Client: The target is an ABC transporter ATP-binding domain protein from Streptococcus urinalis, possibly just one domain of it.

Target sequence: MFFQAMMDDYAENPRLFILSTHLIQEVENYLTHVIMLKEGQVFLNESIEVVQAKSIKVQQANVSDRNIIGKKQLGSFEEYYLFDDISEDDQELILANGGKLDHYDLQTLFNYLMEV

Starting antibody Fv: VH: QVQLTESGPGLVAPSQSLSITCTVSGFNHFIEQAHWVRQPPGKGLEWLVVIDFPGDTEYNSALKSRLSISKDNSKSQVFLKMNSLQTDDTAMYYCARGSNLTYWGQGTTLTVSS VL: DIELTQSPATLSVTPGDSVSLSCRASQSVQSYLHWYQQKSHESPRLLIKYASILLSGIPSRFSGSGSGTDFTLSINSVETEDFGMYFCQQNYNYPHTFGGGTKLEIK

Co-folded model of the target and the binder:
Amino acid sequence: MFFQAMMDDYAENPRLFILSTHLIQEVENYLTHVIMLKEGQVFLNESIEVVQAKSIKVQQANVSDRNIIGKKQLGSFEEYYLFDDISEDDQELILANGGKLDHYDLQTLFNYLMEV
Amino acid sequence: QVQLTESGPGLVAPSQSLSITCTVSGFNHFIEQAHWVRQPPGKGLEWLVVIDFPGDTEYNSALKSRLSISKDNSKSQVFLKMNSLQTDDTAMYYCARGSNLTYWGQGTTLTVSS
Amino acid sequence: DIELTQSPATLSVTPGDSVSLSCRASQSVQSYLHWYQQKSHESPRLLIKYASILLSGIPSRFSGSGSGTDFTLSINSVETEDFGMYFCQQNYNYPHTFGGGTKLEIK
């Protein structure tokens, strides 16, 4: 309700909206920029496109060269949550070697960054 | 932009311990891996240790029993400790950030001498 | 541990020459091989990541090639500012390791 009204107003009168929320799933699709704070410090300050591109999870893949922010047991394998640039060539290599790769949402990123 | 500054004791006697600090500035630096790398005078680079965002660590296998790494995100600092120093631990000690060691500090010299 | 062997240990050239520096891994590192330059009294500088991707701001006379175990850094028409040490590094497996370096010096 509130966000739909705000987006309707933005479409007619584009301007800067600043939101403070922990219910990220409700707003992720409307954001252009993300700032995350922890203990009074800026932990993340990026465009939503950069954040989404870096929010990659992998399984059955070598991650020794990556910024791991979390992991989760997935049956007999671990699933690694990364915040890292992975080139198209590296993504193809992960898949060719039997790995799996997907993106994860902003709420998941927030939960991992704030958990520590 | 990311800046890295190492600070340490300079001169230490054999058998003592090293403690050196890397202070990091710039946005998003909390998420990047932090590494320590050393270089003995006139020699090559030796990777020592990494700490990632959750605090997980990996060590140079030959030095693991003498090394530890920790961090304090509230102070934007990464710490290297090394025990049982010998003269062949004399080197320049660098901190570096990013999975590809993209950002390097200026280094701090450690001399281990009687 | 994955050993990286760089050759030659020293390469003496005249400015304008073209050169190739070799890095060989003891086992496959796929394309997880990176090249650094270190000038006298300076920190290392990343030149090439993932064997062949040139970092922004690095002159186009630098290039890299290879995969698996054999890697090459090439410099077309060496300039006076290119003299110094060159290191390869792998981050495919822990522990991460560096090669012994190649010194590029004026003849």
């Amino acid at each position: 309700m509130f966000f739909q009204a705000m987006m309707d107003d933005y479409a007619e009168n584009p301007r800067l909206f600043i939101l403070s929320t922990h219910l990220i799933q409700e707003v992720e699709n409307y954001l252009t920029h993300v700032i995350m704070l922890k203990e009074g410090q800026v932990f993340l300050n990026e465009s939503i496109e950069v954040v989404q591109a870096k929010s990659i999870k992998v399984q059955q893949a070598n991650v020794s060269d990556r910024n791991i922010i979390g992991k989760k047991q997935l049956g007999s394998f671990e699933e690694y949550y990364l915040f890292d640039d992975i080139s198209e060539d590296d993504q193809e290599l992960i898949l060719a070697n039997g790995g799996k790769l997907d993106h994860y949402d902003l709420q998941t990123l927030f939960n991992y960054l704030m958990e520590v | 932009q990311v800046q890295l500054t190492e600070s340490g004791p300079g001169l230490v006697a054999p058998s003592q311990s090293l403690s050196i600090t890397c202070t990091v500035s710039g946005f998003n630096h909390f998420i990047e891996q932090a590494h320590w790398v050393r270089q003995p005078p006139g020699k090559g680079l030796e990777w020592l240790v990494v700490i990632d965002f959750p605090g997980d660590t990996e060590y140079n296998s030959a030095l693991k029993s003498r090394l530890s790494i920790s961090k304090d995100n509230s102070k934007s600092q990464v710490f290297l400790k090394m025990n049982s120093l010998q003269t062949d631990d004399t080197a320049m000690y660098y901190c570096a950030r990013g999975s590809n060691l993209t950002y390097w500090g200026q280094g701090t010299t450690l001399t281990v001498s009687s | 541990d994955i050993e990286l062997t760089q050759s030659p240990a020293t390469l003496s050239v005249t400015p304008g020459d073209s050169v190739s520096l070799s890095c060989r891994a003891s086992q496959s590192v796929q394309s997880y091989l990176h090249w650094y330059q270190q000038k006298s009294h300076e920190s290392p500088r990343l030149l090439i990541k993932y064997a062949s991707i040139l970092l922004s701001g690095i002159p186009s006379r630098f290039s890299g090639s290879g995969s698996g175990t054999d890697f090459t850094l090439s410099i077309n028409s060496v300039e006076t500012e290119d003299f110094g040490m060159y290191f390869c590094q792998q981050n495919y497996n822990y522990p991460h390791t560096f090669g012994g370096g190649t010194k590029l010096e004026i003849k």

How does this design sit?

Consultant: Every structure and binding outcome here is computed, not measured. Numbering is sequential along each chain. Heavy-chain Phe30, Ile31, Phe53 and Pro54 cover a hydrophobic target patch that includes Phe43, Ile68, Ile69 and Leu113. Heavy-chain Gln33 and Ser99 join the light-chain loops around a polar target loop, Asn62 to Asn67.

Client: Take heavy-chain E32D and F53V. Glu32 grazes target Asn67, while Phe53 rests against target Phe43, Ile69, Leu113 and Val116. Does this design outperform the starting one?

Consultant: No, they are predicted to perform alike, so the start remains the running best. The valine reaches only target Ile69 and Val116. Heavy-chain Asp52 and Asp56 gain salt bridges to target Lys71, which may offset the lost packing.

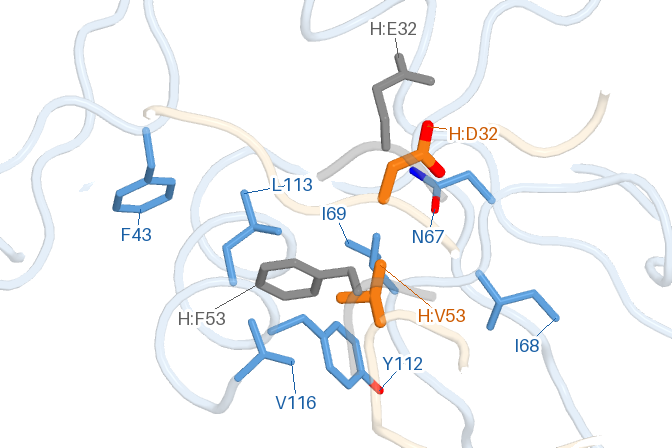
Heavy-chain F53V and E32D near target Phe43, Asn67 and Ile69, with old side chains gray, new ones orange and target residues blue. Dashes in these pictures mark polar contacts in a single prediction; some don't hold up in repeat predictions, and the text doesn't count them.

Client: How do heavy-chain S99R and light-chain Y32N fare? The serine hydrogen-bonds to the target's Asp65 backbone and touches its Arg66; the tyrosine leans on Asp65.

Consultant: Far worse, by prediction. The complex cannot be placed reliably, so no contacts explain the loss.

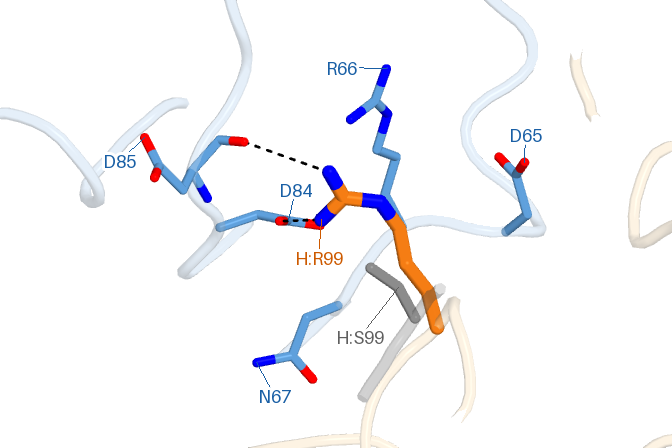
Heavy-chain S99R near target Asp65, Arg66 and Asp84.

Client: Consider heavy-chain F27M and F30D with light-chain Y32W and Y50V. The phenylalanines touch target Val42 and Phe43, the tyrosines target Asp65 and Arg66. Is affinity gained or lost?

Consultant: Predicted affinity falls sharply, and no dependable pose emerges. Putting a charge beside hydrophobic target Phe43 could be costly, but the edits cannot be separated.

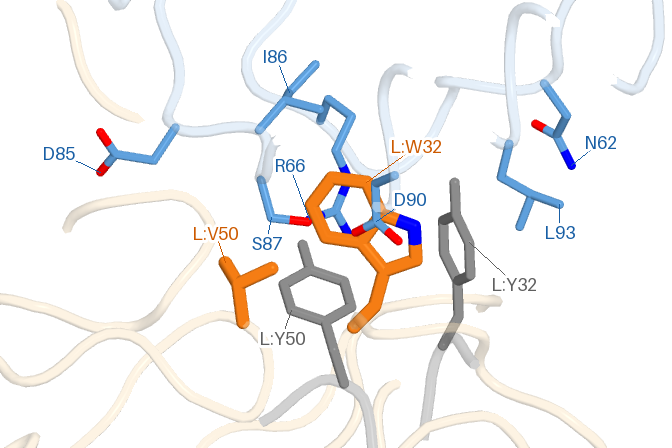
Light-chain Y32W and Y50V near target Asn62, Arg66 and Asp90.

Client: Do heavy-chain P54I and light-chain Y92L outperform the running best? The proline touches target Ile68 and Ile69; the tyrosine lies against target Asn62 and bonds through its backbone to Asn62 and Ser64.

Consultant: Yes, predicted binding improves, and this becomes the running best. The isoleucine extends the packing to target Lys71, which gains a salt bridge with heavy-chain Asp56. The leucine keeps the backbone bonds, which need no aromatic ring. Broader hydrophobic coverage is a plausible cause, though either edit could contribute.

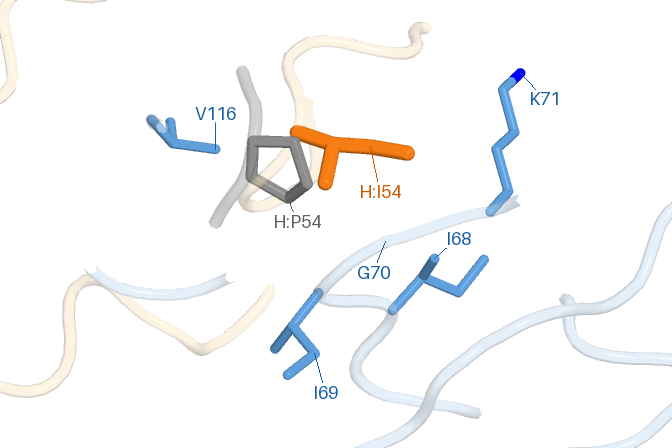
Heavy-chain P54I near target Ile68, Ile69 and Lys71.

Client: How does adding heavy-chain S99Y and light-chain Y32A fare? Both old residues touch target Asp65, the serine bonding to its backbone.

Consultant: It is predicted to fare worse. The new tyrosine lies along target Asp65, Arg66 and Asn67 without that bond, and heavy-chain Gln33 loses its bonds to the target's Ser64 and Arg66 backbone. The bulky ring may disturb the loop's fit.

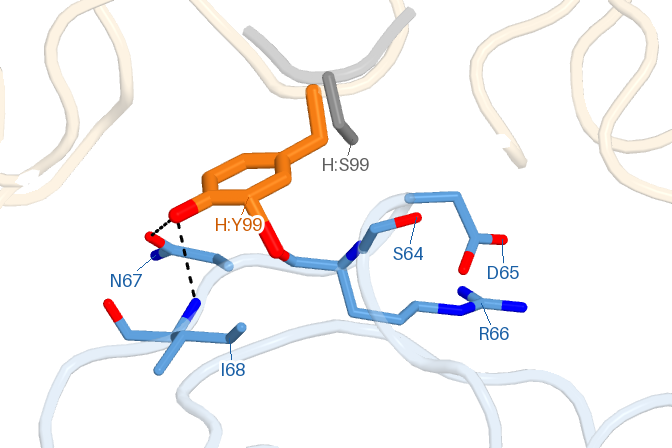
Heavy-chain S99Y near target Asp65, Arg66 and Asn67.

Client: Does affinity rise or fall with heavy-chain F30W, F53Y and S99Y plus light-chain N91Y? Both phenylalanines cover target Phe43; the serine and asparagine bond to target Asp65 and Ser64, respectively.

Consultant: Computed affinity drops steeply, with no trustworthy pose. Every replacement is larger, so crowding is possible, but there are no contacts to confirm it.

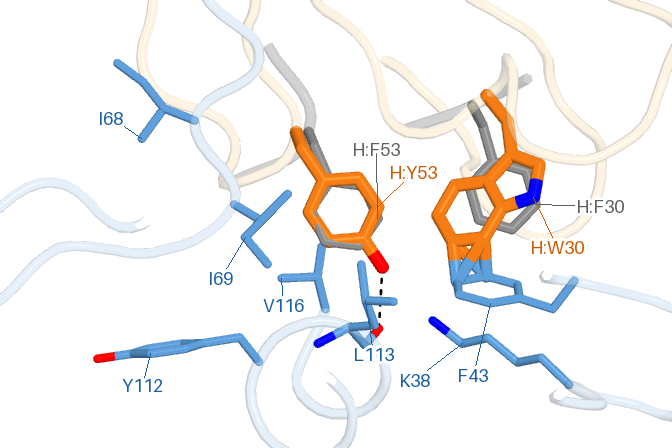
Heavy-chain F53Y and F30W near target Lys38, Phe43 and Leu113.

Client: Do heavy-chain F53L, I54F and D56R with light-chain Y94A outperform the running best? Phe53 and Ile54 share target Ile69, Asp56 pairs with target Lys71, and Tyr94 bonds to target Ser64.

Consultant: No, the design is predicted to underperform badly, and its placement is uncertain. Arginine cannot keep the salt bridge and might repel the lysine, though the other edits may matter too.

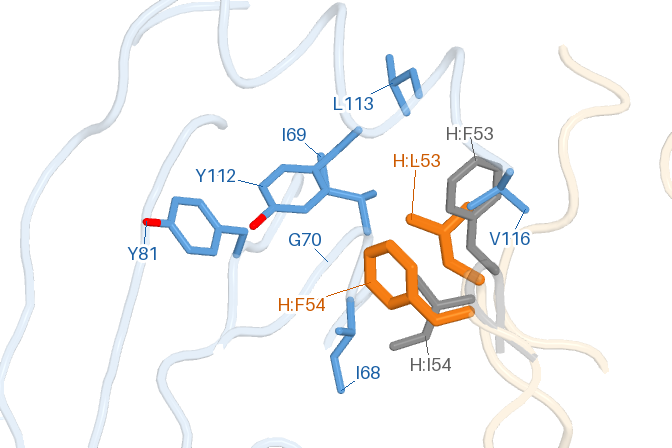
Heavy-chain I54F and F53L, overlaid on the earlier design's pose, near target Ile68, Ile69 and Val116.

Client: How does heavy-chain S99R fare with light-chain Q30I? The serine bonds to target Asp65; the glutamine just brushes target Leu93 and Asn97.

Consultant: Far worse, in the prediction. The arginine touches target Asp65 without the backbone bond, and the isoleucine finds no lasting partner. Light-chain Tyr50 and Asn91 lose bonds to target Asp65 and Ser64. The long arginine may unsettle the loop despite complementing the aspartate's charge.

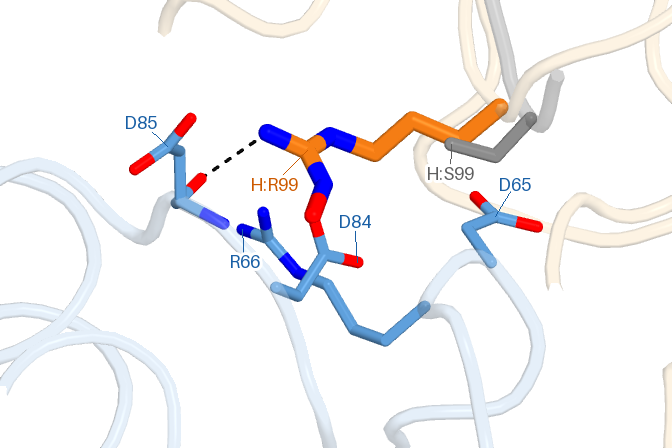
Heavy-chain S99R near target Asp65, Arg66 and Asp85.

Client: Do heavy-chain F53L and light-chain L92I gain or lose affinity? Phe53 spans the target's hydrophobic patch; Leu92 bonds through its backbone to target Asn62 and Ser64.

Consultant: They lose predicted affinity. The isoleucine preserves those bonds, but the new leucine misses target Phe43 and Leu113. Reduced hydrophobic coverage is a likely contributor.

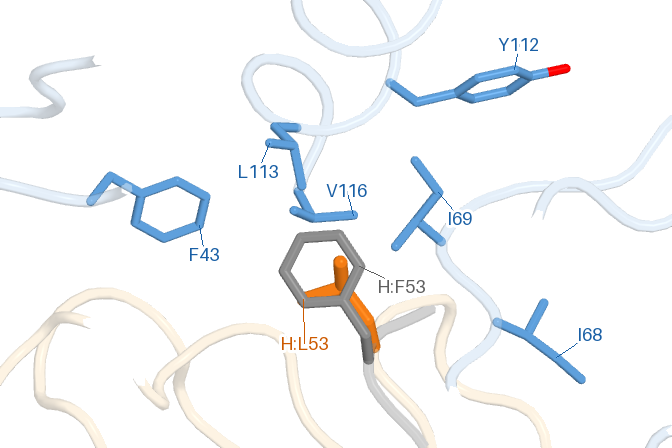
Heavy-chain F53L near target Phe43, Ile69 and Leu113.

Client: Heavy-chain S99E and light-chain Y50N both replace hydrogen-bond partners of target Asp65. Does that design outperform the running best?

Consultant: No, it is predicted to underperform. The asparagine makes no stable contact, and the glutamate sits near target Asp84. Like-charge repulsion probably compounds the lost bonds.

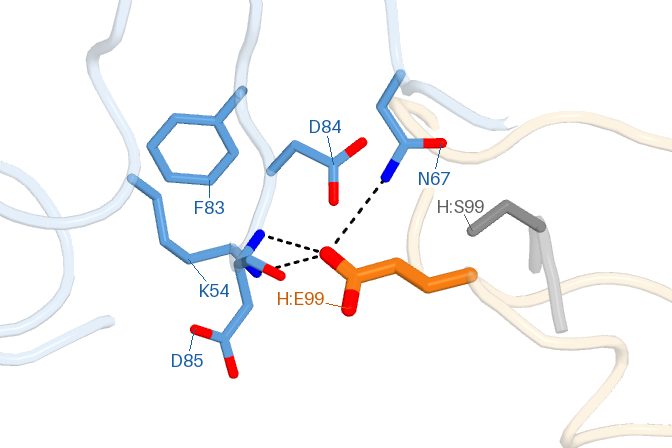
Heavy-chain S99E near target Lys54, Asp84 and Asp85, with the old binder overlaid on the new pose.

Client: How do heavy-chain F53V and light-chain Y32M fare? The old rings touch the target's hydrophobic patch and its Asp65, respectively.

Consultant: Predicted binding is worse. The methionine still meets target Asp65, but the valine retains only target Ile69. Lost packing may hurt here because the target's Lys71 salt bridge, a possible compensation when F53V first appears, is already in the running best.

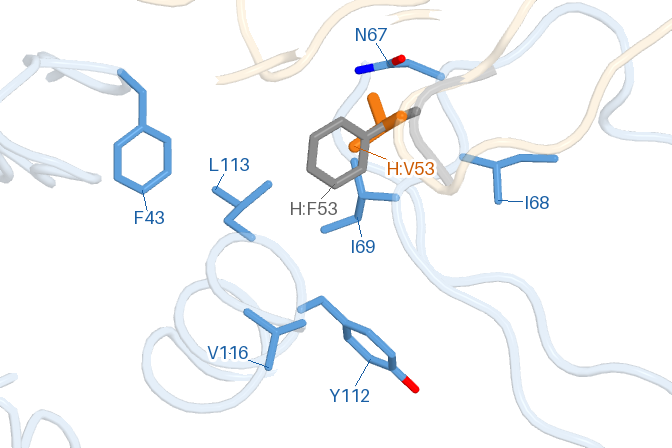
Heavy-chain F53V near target Phe43, Ile69 and Val116.

Client: Take heavy-chain F30N, F53L and S99T with light-chain Y50F. The old phenylalanines cover the target's hydrophobic patch; the serine and tyrosine bond to its Asp65. Is affinity gained or lost?

Consultant: Modelled affinity is lower. The asparagine still touches target Phe43, but the leucine misses target Leu113. The threonine turns to target Asp84, and the new phenylalanine has no hydroxyl to offer target Asp65. A looser hold on that aspartate may contribute.

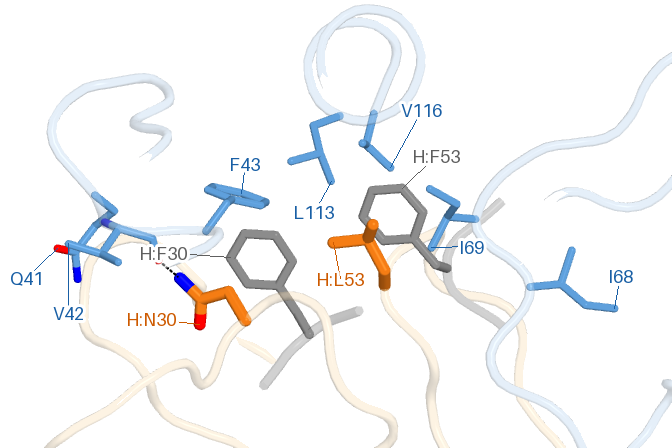
Heavy-chain F53L and F30N near target Phe43, Ile69 and Leu113.

Client: Do heavy-chain F30Y, D56Y and S99N with light-chain N93G outperform the running best? In order, the old residues touch target Phe43, Lys71, Asp65 and, faintly, Asn62 and Ser64.

Consultant: No, they underperform in the prediction. Heavy-chain Tyr30 keeps the packing, and heavy-chain Asn99 bonds to both target Asp65 and Asp84. Neutral heavy-chain Tyr56 has no consistent partner, so the missing salt bridge with target Lys71 is the leading suspect.

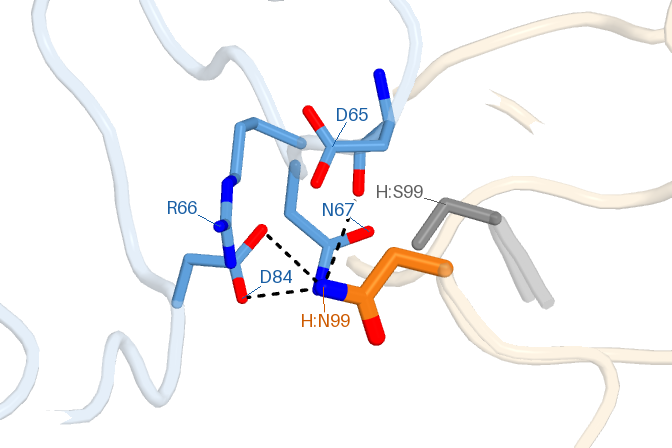
Heavy-chain S99N near target Asp65, Arg66 and Asp84.

Client: How do heavy-chain N28S, F30N and F53Y with light-chain L92N fare? The old heavy-chain residues touch target Phe43, Asn28 only lightly; the leucine bonds to target Asn62 and Ser64.

Consultant: About equally, by prediction, so the running best stands. The tyrosine keeps the ring's packing and adds bonds to target Lys38 and the Leu113 backbone. The other positions retain their contacts, which may explain the tolerance.

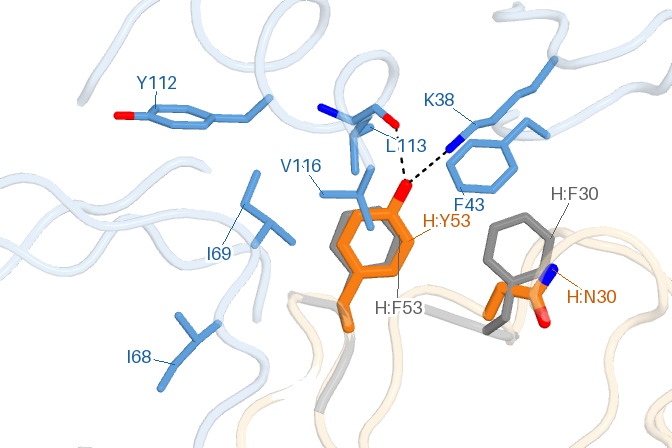
Heavy-chain F53Y and F30N near target Lys38, Phe43 and Leu113.

Client: What happens to affinity with heavy-chain H29Y, F30N and I54P plus light-chain L92N? His29 has no regular partner; the others touch target Phe43, the Ile68 to Lys71 stretch, and Asn62 and Ser64, respectively.

Consultant: Predicted affinity falls. The proline reaches only target Ile69, and heavy-chain Asp56 loses its salt bridge, suggesting that the isoleucine supports the hold on target Lys71.

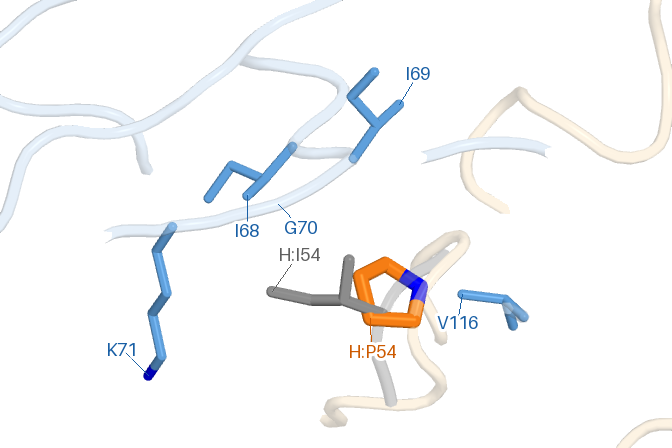
Heavy-chain I54P near target Ile68, Ile69 and Lys71.

Client: Do heavy-chain F53L and S99R with light-chain Y32F and Y50F outperform the running best? Phe53 covers the target's hydrophobic patch; the other old residues contact its Asp65.

Consultant: No, predicted binding is far worse. The arginine pairs with target Asp90 but approaches positively charged target Arg66, and the new phenylalanines move to target Ser87, Asp89 and Asp90. The binder appears to slip off the polar loop.

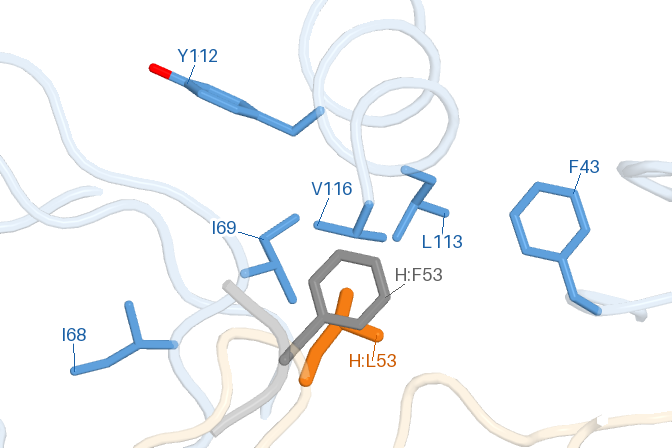
Heavy-chain F53L near target Phe43, Ile69 and Val116.

Client: How do heavy-chain H29Y and N100G fare? Neither old residue consistently touches the target.

Consultant: Better, by prediction, making this the running best. The tyrosine only grazes target Phe43 and the glycine has no stable partner, so contacts do not explain the gain.

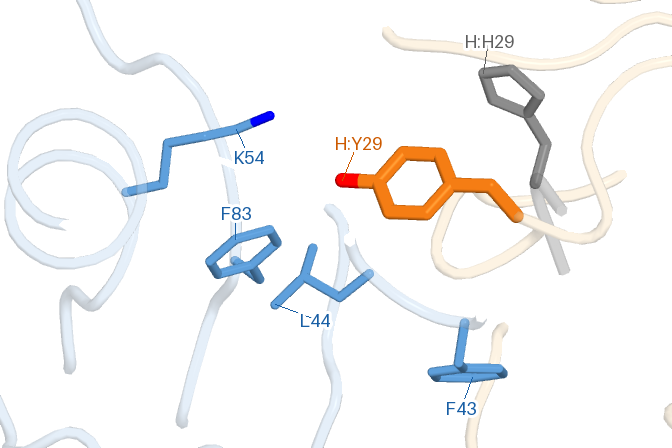
Heavy-chain H29Y near target Phe43, Leu44 and Phe83.

Client: Consider heavy-chain D52Y with light-chain S31A, N91S and Y94F. Asp52 grazes target Ile68, Ser31 has no regular partner, and Asn91 and Tyr94 bond to target Ser64, the asparagine also touching target Asp65. Is affinity gained or lost?

Consultant: Predicted affinity rises, and these edits carry forward. The new tyrosine lies against target Ser64 and Ile68, supplying the Ser64 backbone bond that the phenylalanine cannot make. The new serine adds a bond to target Asp65. Together they may grip the loop more closely.

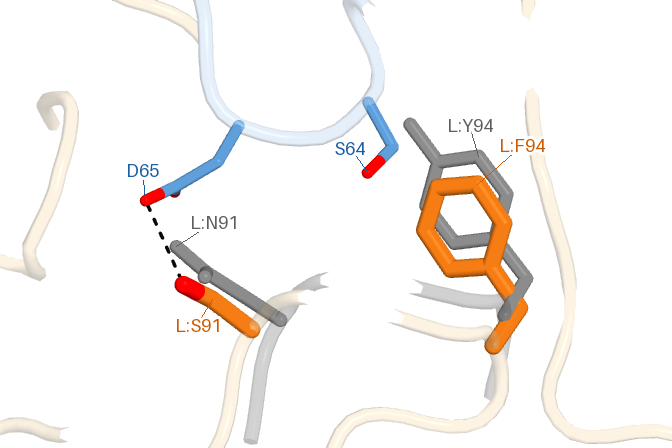
Light-chain N91S and Y94F near target Ser64 and Asp65.

Client: Which design is best overall?

Consultant: That one, carrying heavy-chain H29Y, D52Y, P54I and N100G with light-chain S31A, N91S, Y92L and Y94F. It is predicted to bind far better than the start, with moderate confidence in its interface.

Its sequence: VH: QVQLTESGPGLVAPSQSLSITCTVSGFNYFIEQAHWVRQPPGKGLEWLVVIYFIGDTEYNSALKSRLSISKDNSKSQVFLKMNSLQTDDTAMYYCARGSGLTYWGQGTTLTVSS VL: DIELTQSPATLSVTPGDSVSLSCRASQSVQAYLHWYQQKSHESPRLLIKYASILLSGIPSRFSGSGSGTDFTLSINSVETEDFGMYFCQQSLNFPHTFGGGTKLEIK

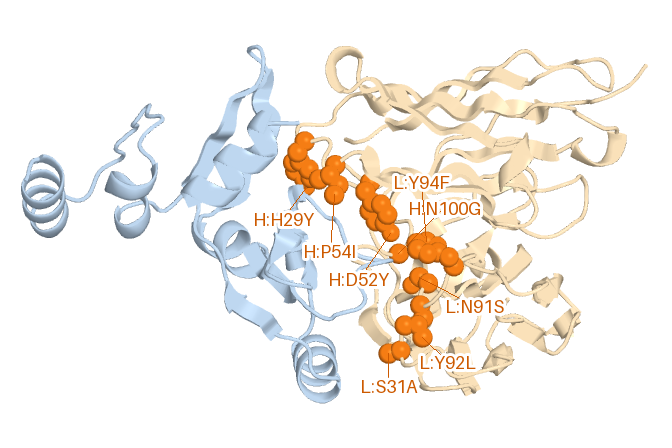
The final complex, with the target pale blue, the binder pale orange and side chains changed from the start as orange spheres.

Client: What does this target want from a binder?

Consultant: The predictions favor hydrophobic cover over target Phe43, Ile69, Leu113 and Val116, with an aromatic ring at heavy-chain 53, isoleucine at heavy-chain 54, and heavy-chain Asp56 pairing with target Lys71. Around target Ser64 and Asp65, they favor hydrogen-bonding side chains: heavy-chain Tyr52 and a small Ser99, and light-chain Tyr50 and Ser91. Light-chain 92 bonds through its backbone and appears more tolerant.

They argue against bulk or charge at heavy-chain 99, shrinking heavy-chain 53, breaking the salt bridge, and replacing light-chain Tyr32 or Tyr50. Because every design combines edits, each of these preferences is an inference.